# Antibody Fv substitutions against a DUF371 domain-containing protein

Target, an archaeal DUF371 domain-containing protein: MVHEVTITFHGHRNVRALHRSTIEVTRDEHLTTRGDCIVGVKADKACRDLNALIGDIIRDDGREVRFTILVRGMEWRFTAKGCRMLTLEDDRSIVIRKSRYVCPRTLAIMSNASAIDMPREMVKMLMDESTRGLMIIEC

Starting Fv, with heavy (HC) and light (LC) chains each numbered sequentially: VH: EVQLVESGGGLVQPGGSLRLSCAASGFTFSLRLFHWVRQAPGKGLEWVASIESILGETYYADSVKGRFTISADTSKNTAYLQMNSLRAEDTAVYYCARYFPRHRSFDHLKYWGQGTLVTVSS VL: DIQMTQSPSSLSASVGDRVTITCRASQSIDDYFAWYQQKPGKAPKLLIYSFFLEVSGVPSRFSGSRSGTDFTLTISSLQPEDFATYYCQQKWGGLTTFGEGTKVEIK

This is the structural model for those sequences.
């Protein structure tokens, strides 16, 4: 049985999506250009919400986790892994990492993509604050 | 097995209206995108409209903007196309199609209905 | 709007021939494209998806390639069941468009 969760988020003028090792979606409304891993703001869920929904499933070493970002009909997909050490404690953000590093904001590790890998056309769409997006998580 | 079934086609006079339905069945509910694609007799495929059902975002081809409205009822797994101010050039077989890549299998890109014929003629 | 210019509009070929069909995108669409086959009276059938060059149940004689904005479908040895109309589709930028189609007819 595949468990699925959807997070909604908004674009922001300062989305750059240039970070080489992480990708992030946050409940926060503020974003400067220094936040170059953040691809979405005003998210409706953060790690703490995901803990209640998929925490027991994703705390499994080697668990395949599939991500789909959907923006204005354009899809972008990537994969990562769960980890038994995931705490999912943070109430603001969701971070997916290429590394194995775990902190309260970490949802998944060993990702095959980060913010820089997002298609530039999708990044351009997300630089418009009226644009909304979905992150779809399957595990 | 996933099925898409269109209905609501028929003969209508220019200026008239029709409402098409696309009922989806045979999958765990998670509607994201529905598409309507039409094909005039002897012609190629033309995308008409799309809906992303979670955010409710809609998209239209220039040829139908202002006349057609796409909607979805996620509780019924059904998408609709309300067609108003119909013209002769709207005569076509209307297909609904769903694109949803759930896993590595490429099965997810082959969900098309059988089509429903709309004829706009006096 | 992204235009998909498909060529040729039609071709005649014999069983066993190598057939090549081309689509050109009006701008970069990366690998966000697909190829479809359609027989008269039937809905289109997916042949090639952008992240996989093959779809389950599609014969190995069908192959796709990309060079920049040019996308090519090749049928290495045409069979009787391959006489159909072929369409390309772009899926970039949230909107989709189809090429005009290529009708492959028996010679």
């Amino acid at each position: 049985m595949v468990h699925e969760v959807t997070i909604t988020f908004h674009g922001h003028r300062n989305v750059r999506a240039l970070h080489r090792s992480t990708i992030e979606v946050t409940r926060d409304e503020h974003l400067t250009t220094r936040g170059d891993c953040i691809v979405g703001v005003k998210a409706d869920k953060a790690c703490r919400d995901l803990n209640a929904l998929i925490g027991d499933i994703i705390r499994d070493d080697g668990r395949e986790v599939r991500f789909t970002i959907l923006v204005r009909g354009m899809e972008w997909r990537f994969t990562a892994k769960g980890c038994r050490m995931l705490t999912l404690e943070d109430d603001r953000s969701i971070v997916i990492r290429k590394s194995r590093y775990v902190c309260p904001r970490t949802l998944a590790i060993m990702s095959n993509a980060s913010a820089i890998d997002m298609p530039r056309e999708m990044v351009k769409m997300l630089m418009d604050e009226s644009t909304r997006g979905l992150m779809i998580i399957e595990c | 097995e996933v099925q898409l079934v269109e209905s609501g086609g028929g003969l209508v006079q220019p200026g008239g209206s029709l409402r098409l339905s696309c009922a989806a069945s045979g999958f765990t509910f998670s509607l994201r995108l529905f598409h309507w694609v039409r094909q005039a007799p002897g012609k190629g495929l033309e995308w008409v409209a799309s809906i992303e059902s979670i955010l409710g975002e809609t998209y239209y081809a220039d040829s139908v903007k202002g006349r057609f409205t796409i909607s979805a009822d996620t509780s019924k797994n059904t998408a609709y196309l309300q067609m108003n101010s119909l013209r002769a050039e709207d005569t076509a077989v209307y297909y609904c199609a769903r694109y949803f890549p759930r896993h590595r299998s490429f099965d997810h890109l082959k969900y098309w209905g059988q089509g429903t014929l709309v004829t706009v003629s006096s | 709007d992204i235009q998909m210019t498909q060529s040729p509009s039609s071709l005649s070929a014999s069983v066993g021939d190598r057939v090549t069909i081309t689509c050109r995108a009006s701008q970069s669409i990366d690998d966000y494209f697909a190829w479809y086959q359609q027989k008269p009276g039937k809905a289109p059938k997916l042949l090639i998806y952008s992240f996989f060059l093959e779809v389950s149940g599609v014969p190995s004689r069908f192959s796709g390639s990309r060079s920049g904005t040019d996308f090519t479908l090749t049928i290495s040895s045409l069979q009787p069941e391959d006489f159909a109309t072929y369409y390309c589709q772009q899926k970039w930028g949230g909107l989709t468009t189809f090429g005009e189609g290529t009708k492959v007819e028996i010679k």

All structures were computed rather than measured, so every binding effect is a prediction.

## Trial 1: HC S30D+E57L+Y59L+P101L

In CDR-H2, E57 formed a salt bridge with target R132, and Y59 packed against target R72. S30 grazed target E4, and P101 grazed target E75, R77 and E138. With all four substituted, the binder was predicted to bind far less tightly, and the starting design remained the incumbent. No reliable pose emerged. Losing both CDR-H2 contacts and placing an acid near E4 may each have contributed.

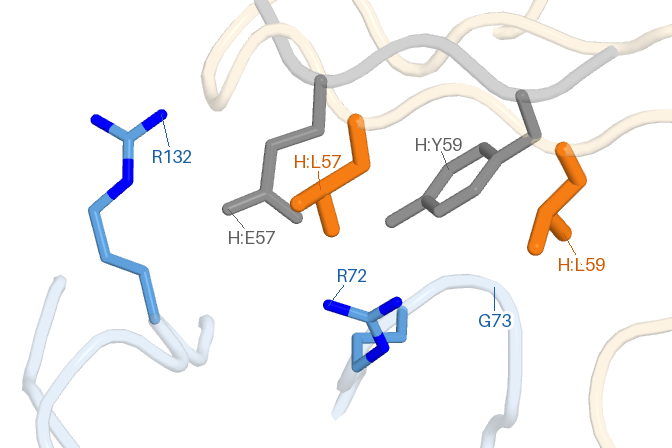
HC E57L+Y59L near target R72, G73 and R132, with old side chains gray, new ones orange and target residues blue. Each close-up shows one of several predicted models, with close polar atoms joined by dashes; the discussion ignores those that don't recur across predictions.

## Trial 2: HC P101L+H103F+D107R + LC G93R

HC H103 only brushed target R66, D107 had no stable contact, and HC P101 and LC G93 made marginal ones. Modeling indicated that the four substitutions strengthened the interface, and the variant became the incumbent.

The pose shifted, and HC E57 lost its salt bridge. HC F103 packed against target R66, R77 and T79, with backbone hydrogen bonds to R77 and E138. HC R107 paired with target E75, LC R93 lay against target E121, and HC L101 remained peripheral. The added packing and charge pairing plausibly outweighed the losses.

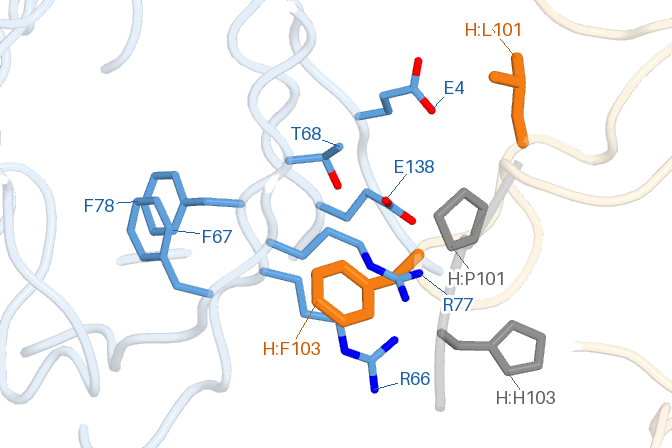
HC H103F+P101L near target E4, R66, R77 and E138.

## Trial 3: HC L101K+F103T+F106R + LC R93P

HC F103 lay across target R66, R77 and T79, F106 against target E75 and I136, and L101 loosely near target E4 and E138. LC R93 contacted target E121. Predicted binding by this variant fell far below that of the incumbent, which was retained. The complex could not be placed reliably, perhaps because three hydrophobic CDR-H3 side chains became polar at once.

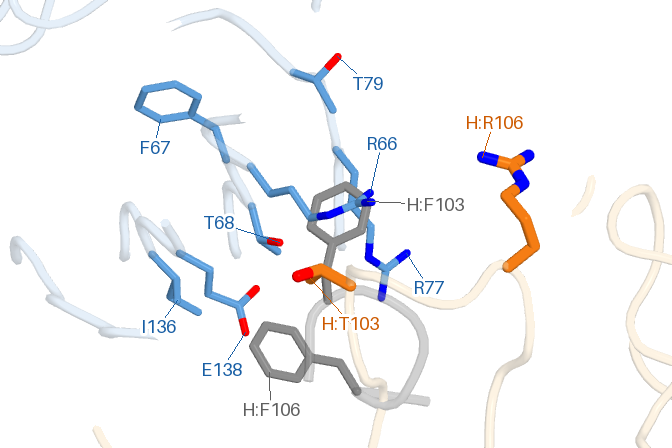
HC F103T+F106R near target R66, R77, T79 and I136.

## Trial 4: HC R32Y+E57G+F103Y+R104K

Of these four residues, only F103 was firmly engaged, while R32, E57 and R104 skimmed the target. With the substitutions, the modeled binder appeared to bind much less tightly, and the incumbent stood. Without a dependable pose, the contacts offered no explanation.

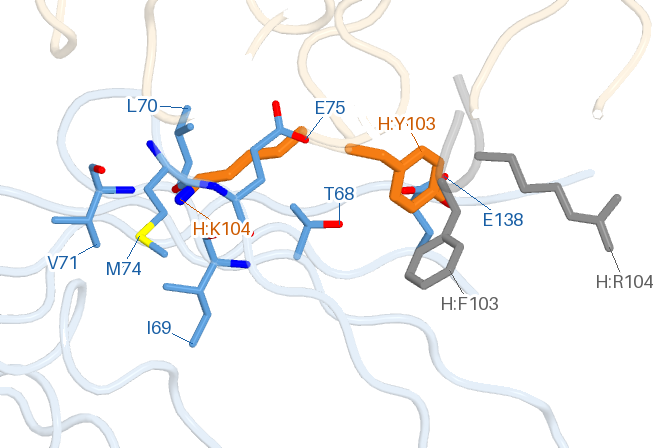
HC F103Y+R104K, laid onto the earlier design's pose, near target T68, L70, E75 and E138.

## Trial 5: HC R104T

R104, in CDR-H3, made only glancing contact with target R77. The model suggested that threonine left the interface about as strong, and the incumbent was kept. T104 had no stable contact, so the arginine had probably contributed little.

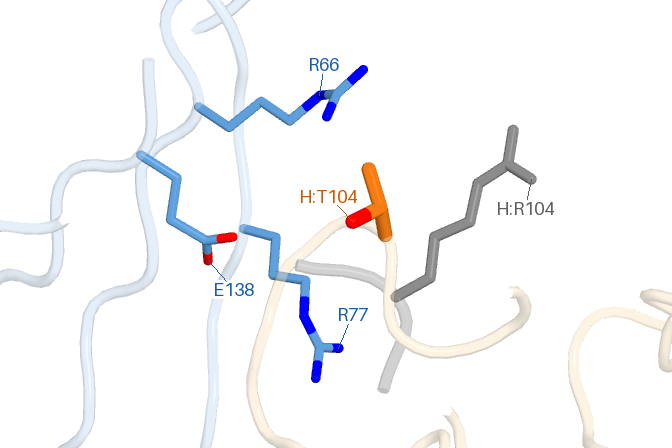
HC R104T near target R66, R77 and E138.

## Trial 6: HC L33Y

L33, in CDR-H1, had no lasting contact with the target. Predicted binding by the L33Y variant surpassed that of the incumbent, which it replaced. The larger ring reached target L70, probably covering exposed hydrophobic surface on that strand. Hydrogen bonds also formed from HC S30 to target E4 and LC Y32 to target R77, although LC R93 left target E121.

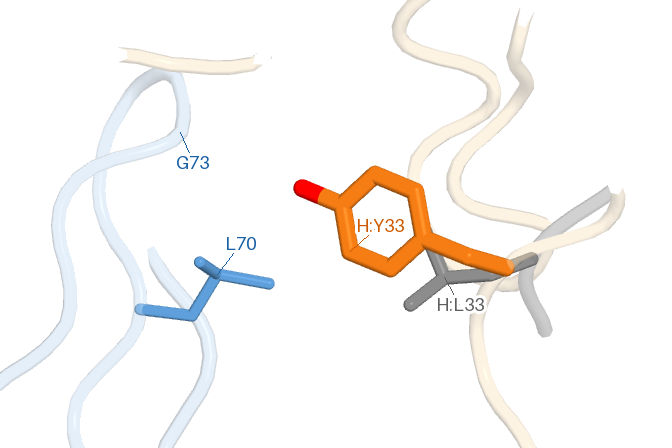
HC L33Y near target L70 and G73.

## Trial 7: HC R104H + LC G94L

HC R104 grazed target R77, and LC G94 grazed target G73. With both substitutions, the binder was predicted to bind far less tightly, so the incumbent stayed. Neither new residue gained a firm contact, while LC Y32 lost its bond to target R77 and LC R93 its packing on target M74. Since position 104 had tolerated threonine, replacing the flexible CDR-L3 glycine was the likelier cause, though it was not tested alone.

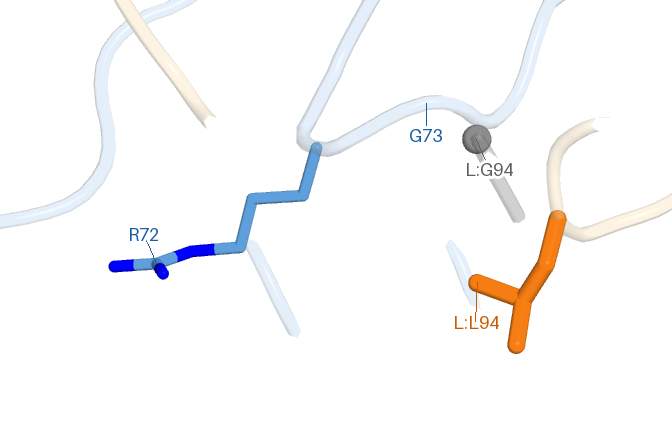
LC G94L near target R72 and G73.

## Trial 8: HC I54L+Y59L+F106L+R107E

I54 packed against target L134, and Y59 hydrogen-bonded to the target G73 backbone. F106 lay against target E75, which also formed a salt bridge with R107. Modeling indicated that the substitutions greatly weakened the interface, and they were discarded. No credible pose was found. Reversing the charge facing E75 and removing two aromatic rings were plausible causes.

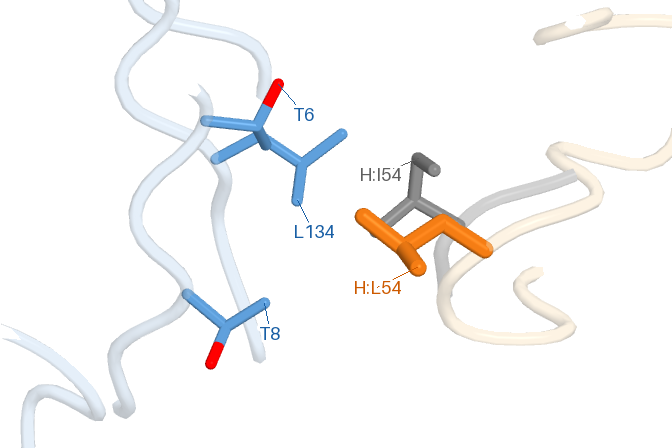
HC I54L near target T6, T8 and L134.

## Trial 9: HC R32N

R32 formed a salt bridge with target E4 and packed against target I136. Predicted binding by the R32N variant resembled that of the incumbent, which was retained. N32 lost both contacts, but HC L31 took over at I136 and LC K91 paired with target E75, possibly compensating.

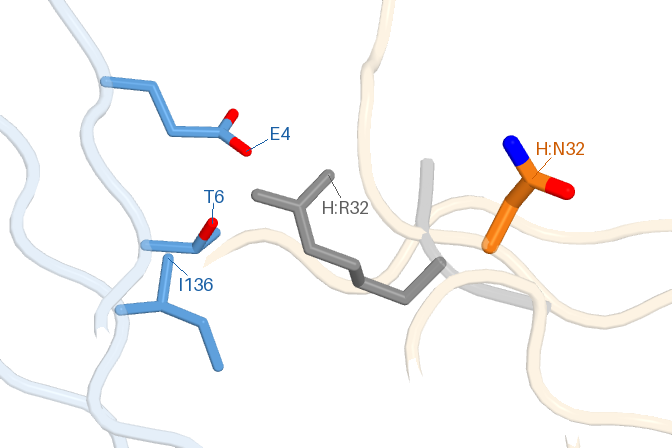
HC R32N near target E4, T6 and I136.

## Trial 10: HC F103I+R107L

F103 spread across target R66, F67, R77, F78 and T79, and R107 paired with target E75. With both replaced, the binder was predicted to bind less tightly, and the incumbent stood. Neither aliphatic residue held a steady contact, and new packing by neighbors apparently did not make up for this. A flat ring may suit these strands better than a branched side chain, but the lost salt bridge could also have mattered.

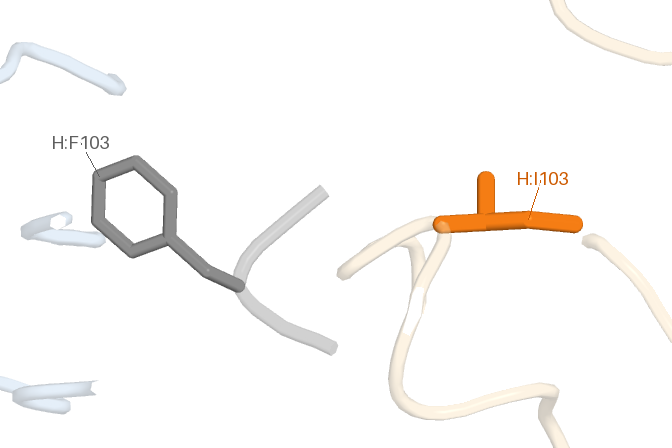
HC F103I, with the old binder laid onto the new pose and no target residue close enough to draw.

## Trial 11: HC L31P+F34I+F100S+K110D

None of these CDR-H1 and CDR-H3 residues touched the target consistently. The model suggested that the set strengthened the interface, and it was carried forward.

Of the four, only P31 made contact, packing against target E4 and I136. HC L101 settled onto target E75 and I136, and HC Y99 hydrogen-bonded to E75, while HC S30 and R32 lost their bonds to E4. The loops may have been reshaped, but no single substitution could be credited.

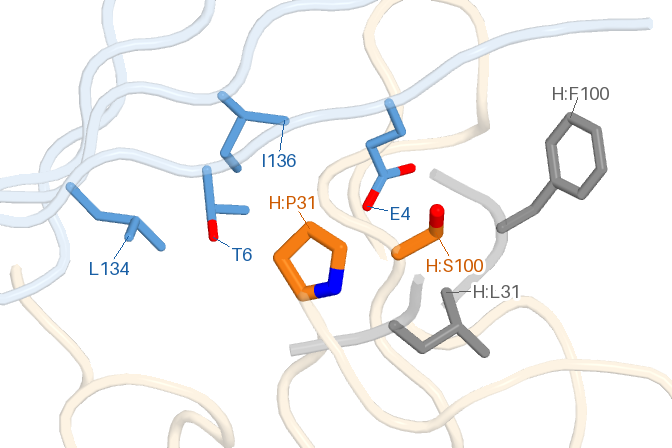
HC L31P+F100S, with the old binder laid onto the new pose, near target E4, T6, L134 and I136.

## Trial 12: HC I54T

I54, in CDR-H2, packed against target T6 and L134. Predicted binding by the I54T variant matched that of the incumbent, which was kept. Threonine, also β-branched, retained only the L134 contact. HC L55 joined it there, perhaps offsetting the smaller side chain.

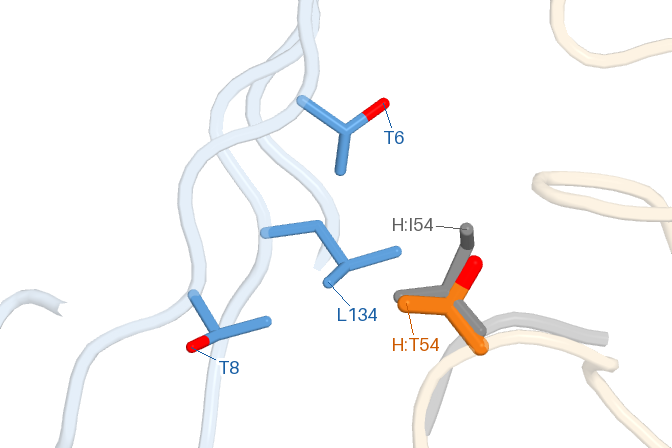
HC I54T near target T6, T8 and L134.

## Trial 13: HC H108G

H108, in CDR-H3, made no stable target contact. With glycine there, the binder was predicted to bind more tightly, and the variant became the incumbent. G108 made no contact either, leaving the gain unexplained, although glycine may have relieved loop strain.

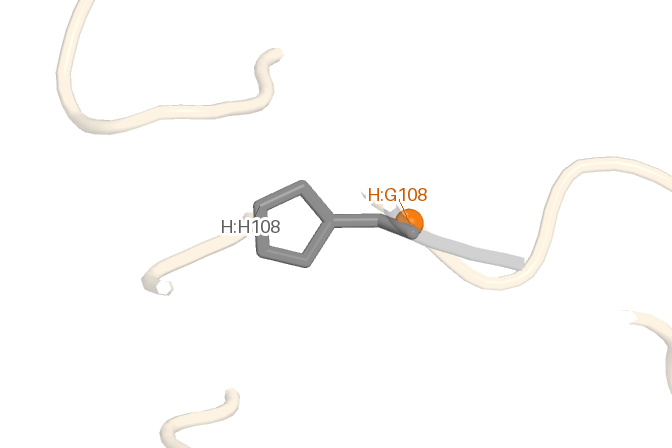
HC H108G, with no target residue close enough to draw.

## Trial 14: HC Y99H

Y99 both packed against and hydrogen-bonded to target E75. Modeling indicated that histidine weakened the interface, and it was not adopted. H99 kept the hydrogen bond but not the packing, and LC K91 lost its salt bridge to E75. The larger ring probably helped organize the contacts around this glutamate.

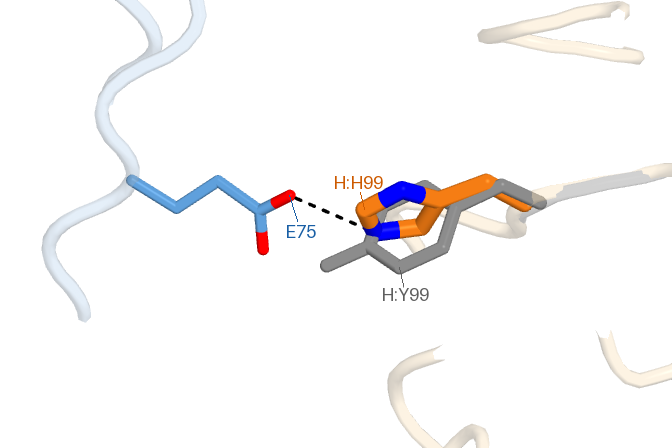
HC Y99H near target E75.

## Trial 15: LC W92R+L95K

Neither CDR-L3 residue had a steady target contact in the incumbent. Predicted binding by the W92R+L95K variant exceeded that of the incumbent, and both substitutions were kept. R92 formed a salt bridge with E121 on a target helix, while K95 made no stable contact. Charge pairing was the likely benefit, although the two changes were not separated.

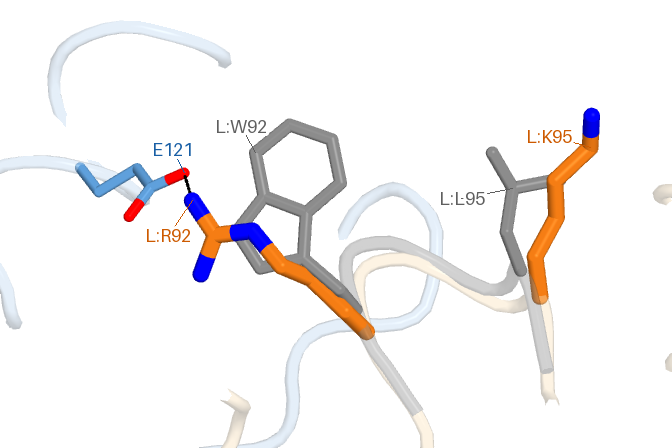
LC W92R+L95K near target E121.

## Trial 16: HC P31M+F103Y+R107S + LC R93T

HC P31 packed against target E4 and I136, F103 against the strands bearing target R66 and R77, and R107 against R77. LC R93 formed a salt bridge with target E121. With all four substituted, the binder was predicted to bind far less tightly, and the incumbent stayed.

HC Y103 preserved most of the ring's packing and S107 hydrogen-bonded to R77, but M31 disengaged. Both LC salt bridges to E121, from positions 92 and 93, disappeared, which probably contributed to the decline.

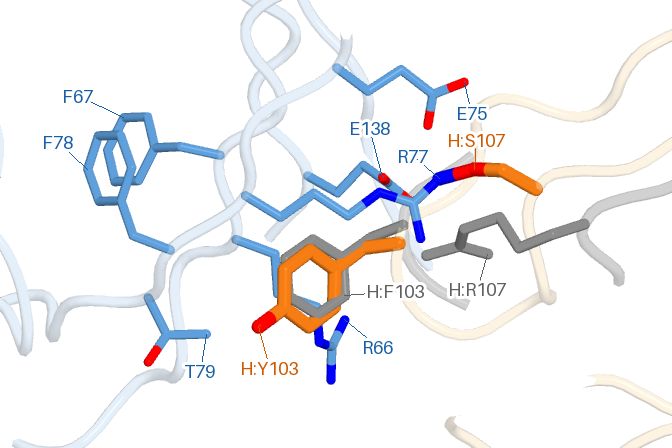
HC F103Y+R107S near target R66, E75, R77, T79 and E138.

## Trial 17: HC Y33F

By this stage, Y33 only brushed target L70 and G73. The model suggested that phenylalanine left the interface about as strong, and tyrosine was retained. F33 packed against L70, implying that the ring mattered more than the hydroxyl.

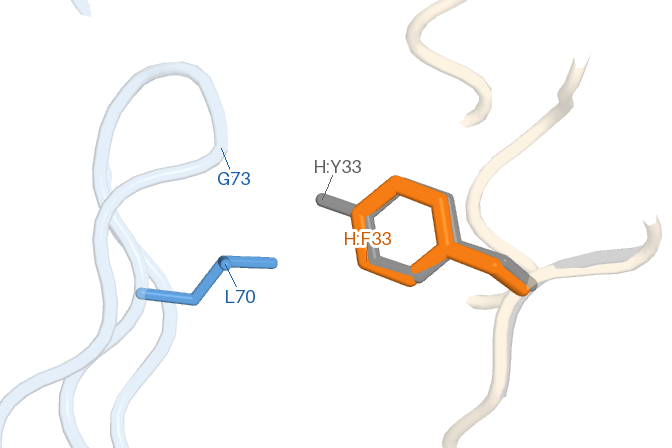
HC Y33F near target L70 and G73.

## Final design and target preferences

The best design, from trial 15, carried HC L31P+L33Y+F34I+F100S+P101L+H103F+D107R+H108G+K110D and LC W92R+G93R+L95K. Its interface was modeled with confidence, and its predicted binding far surpassed that of the starting Fv.

Final sequence: VH: EVQLVESGGGLVQPGGSLRLSCAASGFTFSPRYIHWVRQAPGKGLEWVASIESILGETYYADSVKGRFTISADTSKNTAYLQMNSLRAEDTAVYYCARYSLRFRSFRGLDYWGQGTLVTVSS VL: DIQMTQSPSSLSASVGDRVTITCRASQSIDDYFAWYQQKPGKAPKLLIYSFFLEVSGVPSRFSGSRSGTDFTLTISSLQPEDFATYYCQQKRRGKTTFGEGTKVEIK

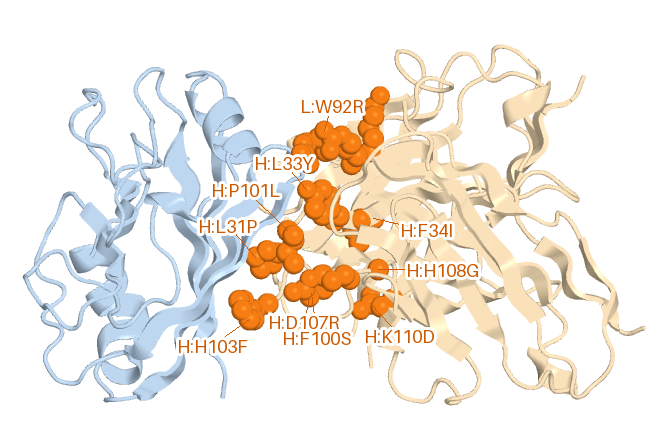
The final complex, with the target pale blue, the binder pale orange and side chains differing from the start as orange spheres.

The predictions favored nonpolar coverage of the target's strands: an aromatic ring at HC 103 over R66, R77 and T79, another at HC 33 near L70, and compact side chains at HC 31, 54, 55 and 101 over L70, L134 and I136. Target acids were best met by HC Y99 and LC K91 at E75, LC R92 and R93 at E121, and HC R102 at E4. Glycine was favored at HC 108, while HC 32, 54 and 104 each tolerated a small polar residue.

The predictions argued against shrinking HC Y99 to histidine. On the weaker evidence of combined substitutions, they also disfavored removing the CDR-H3 aromatics, adding bulk at LC G94, placing an acid opposite target E75, or giving up the positive charges facing target E121.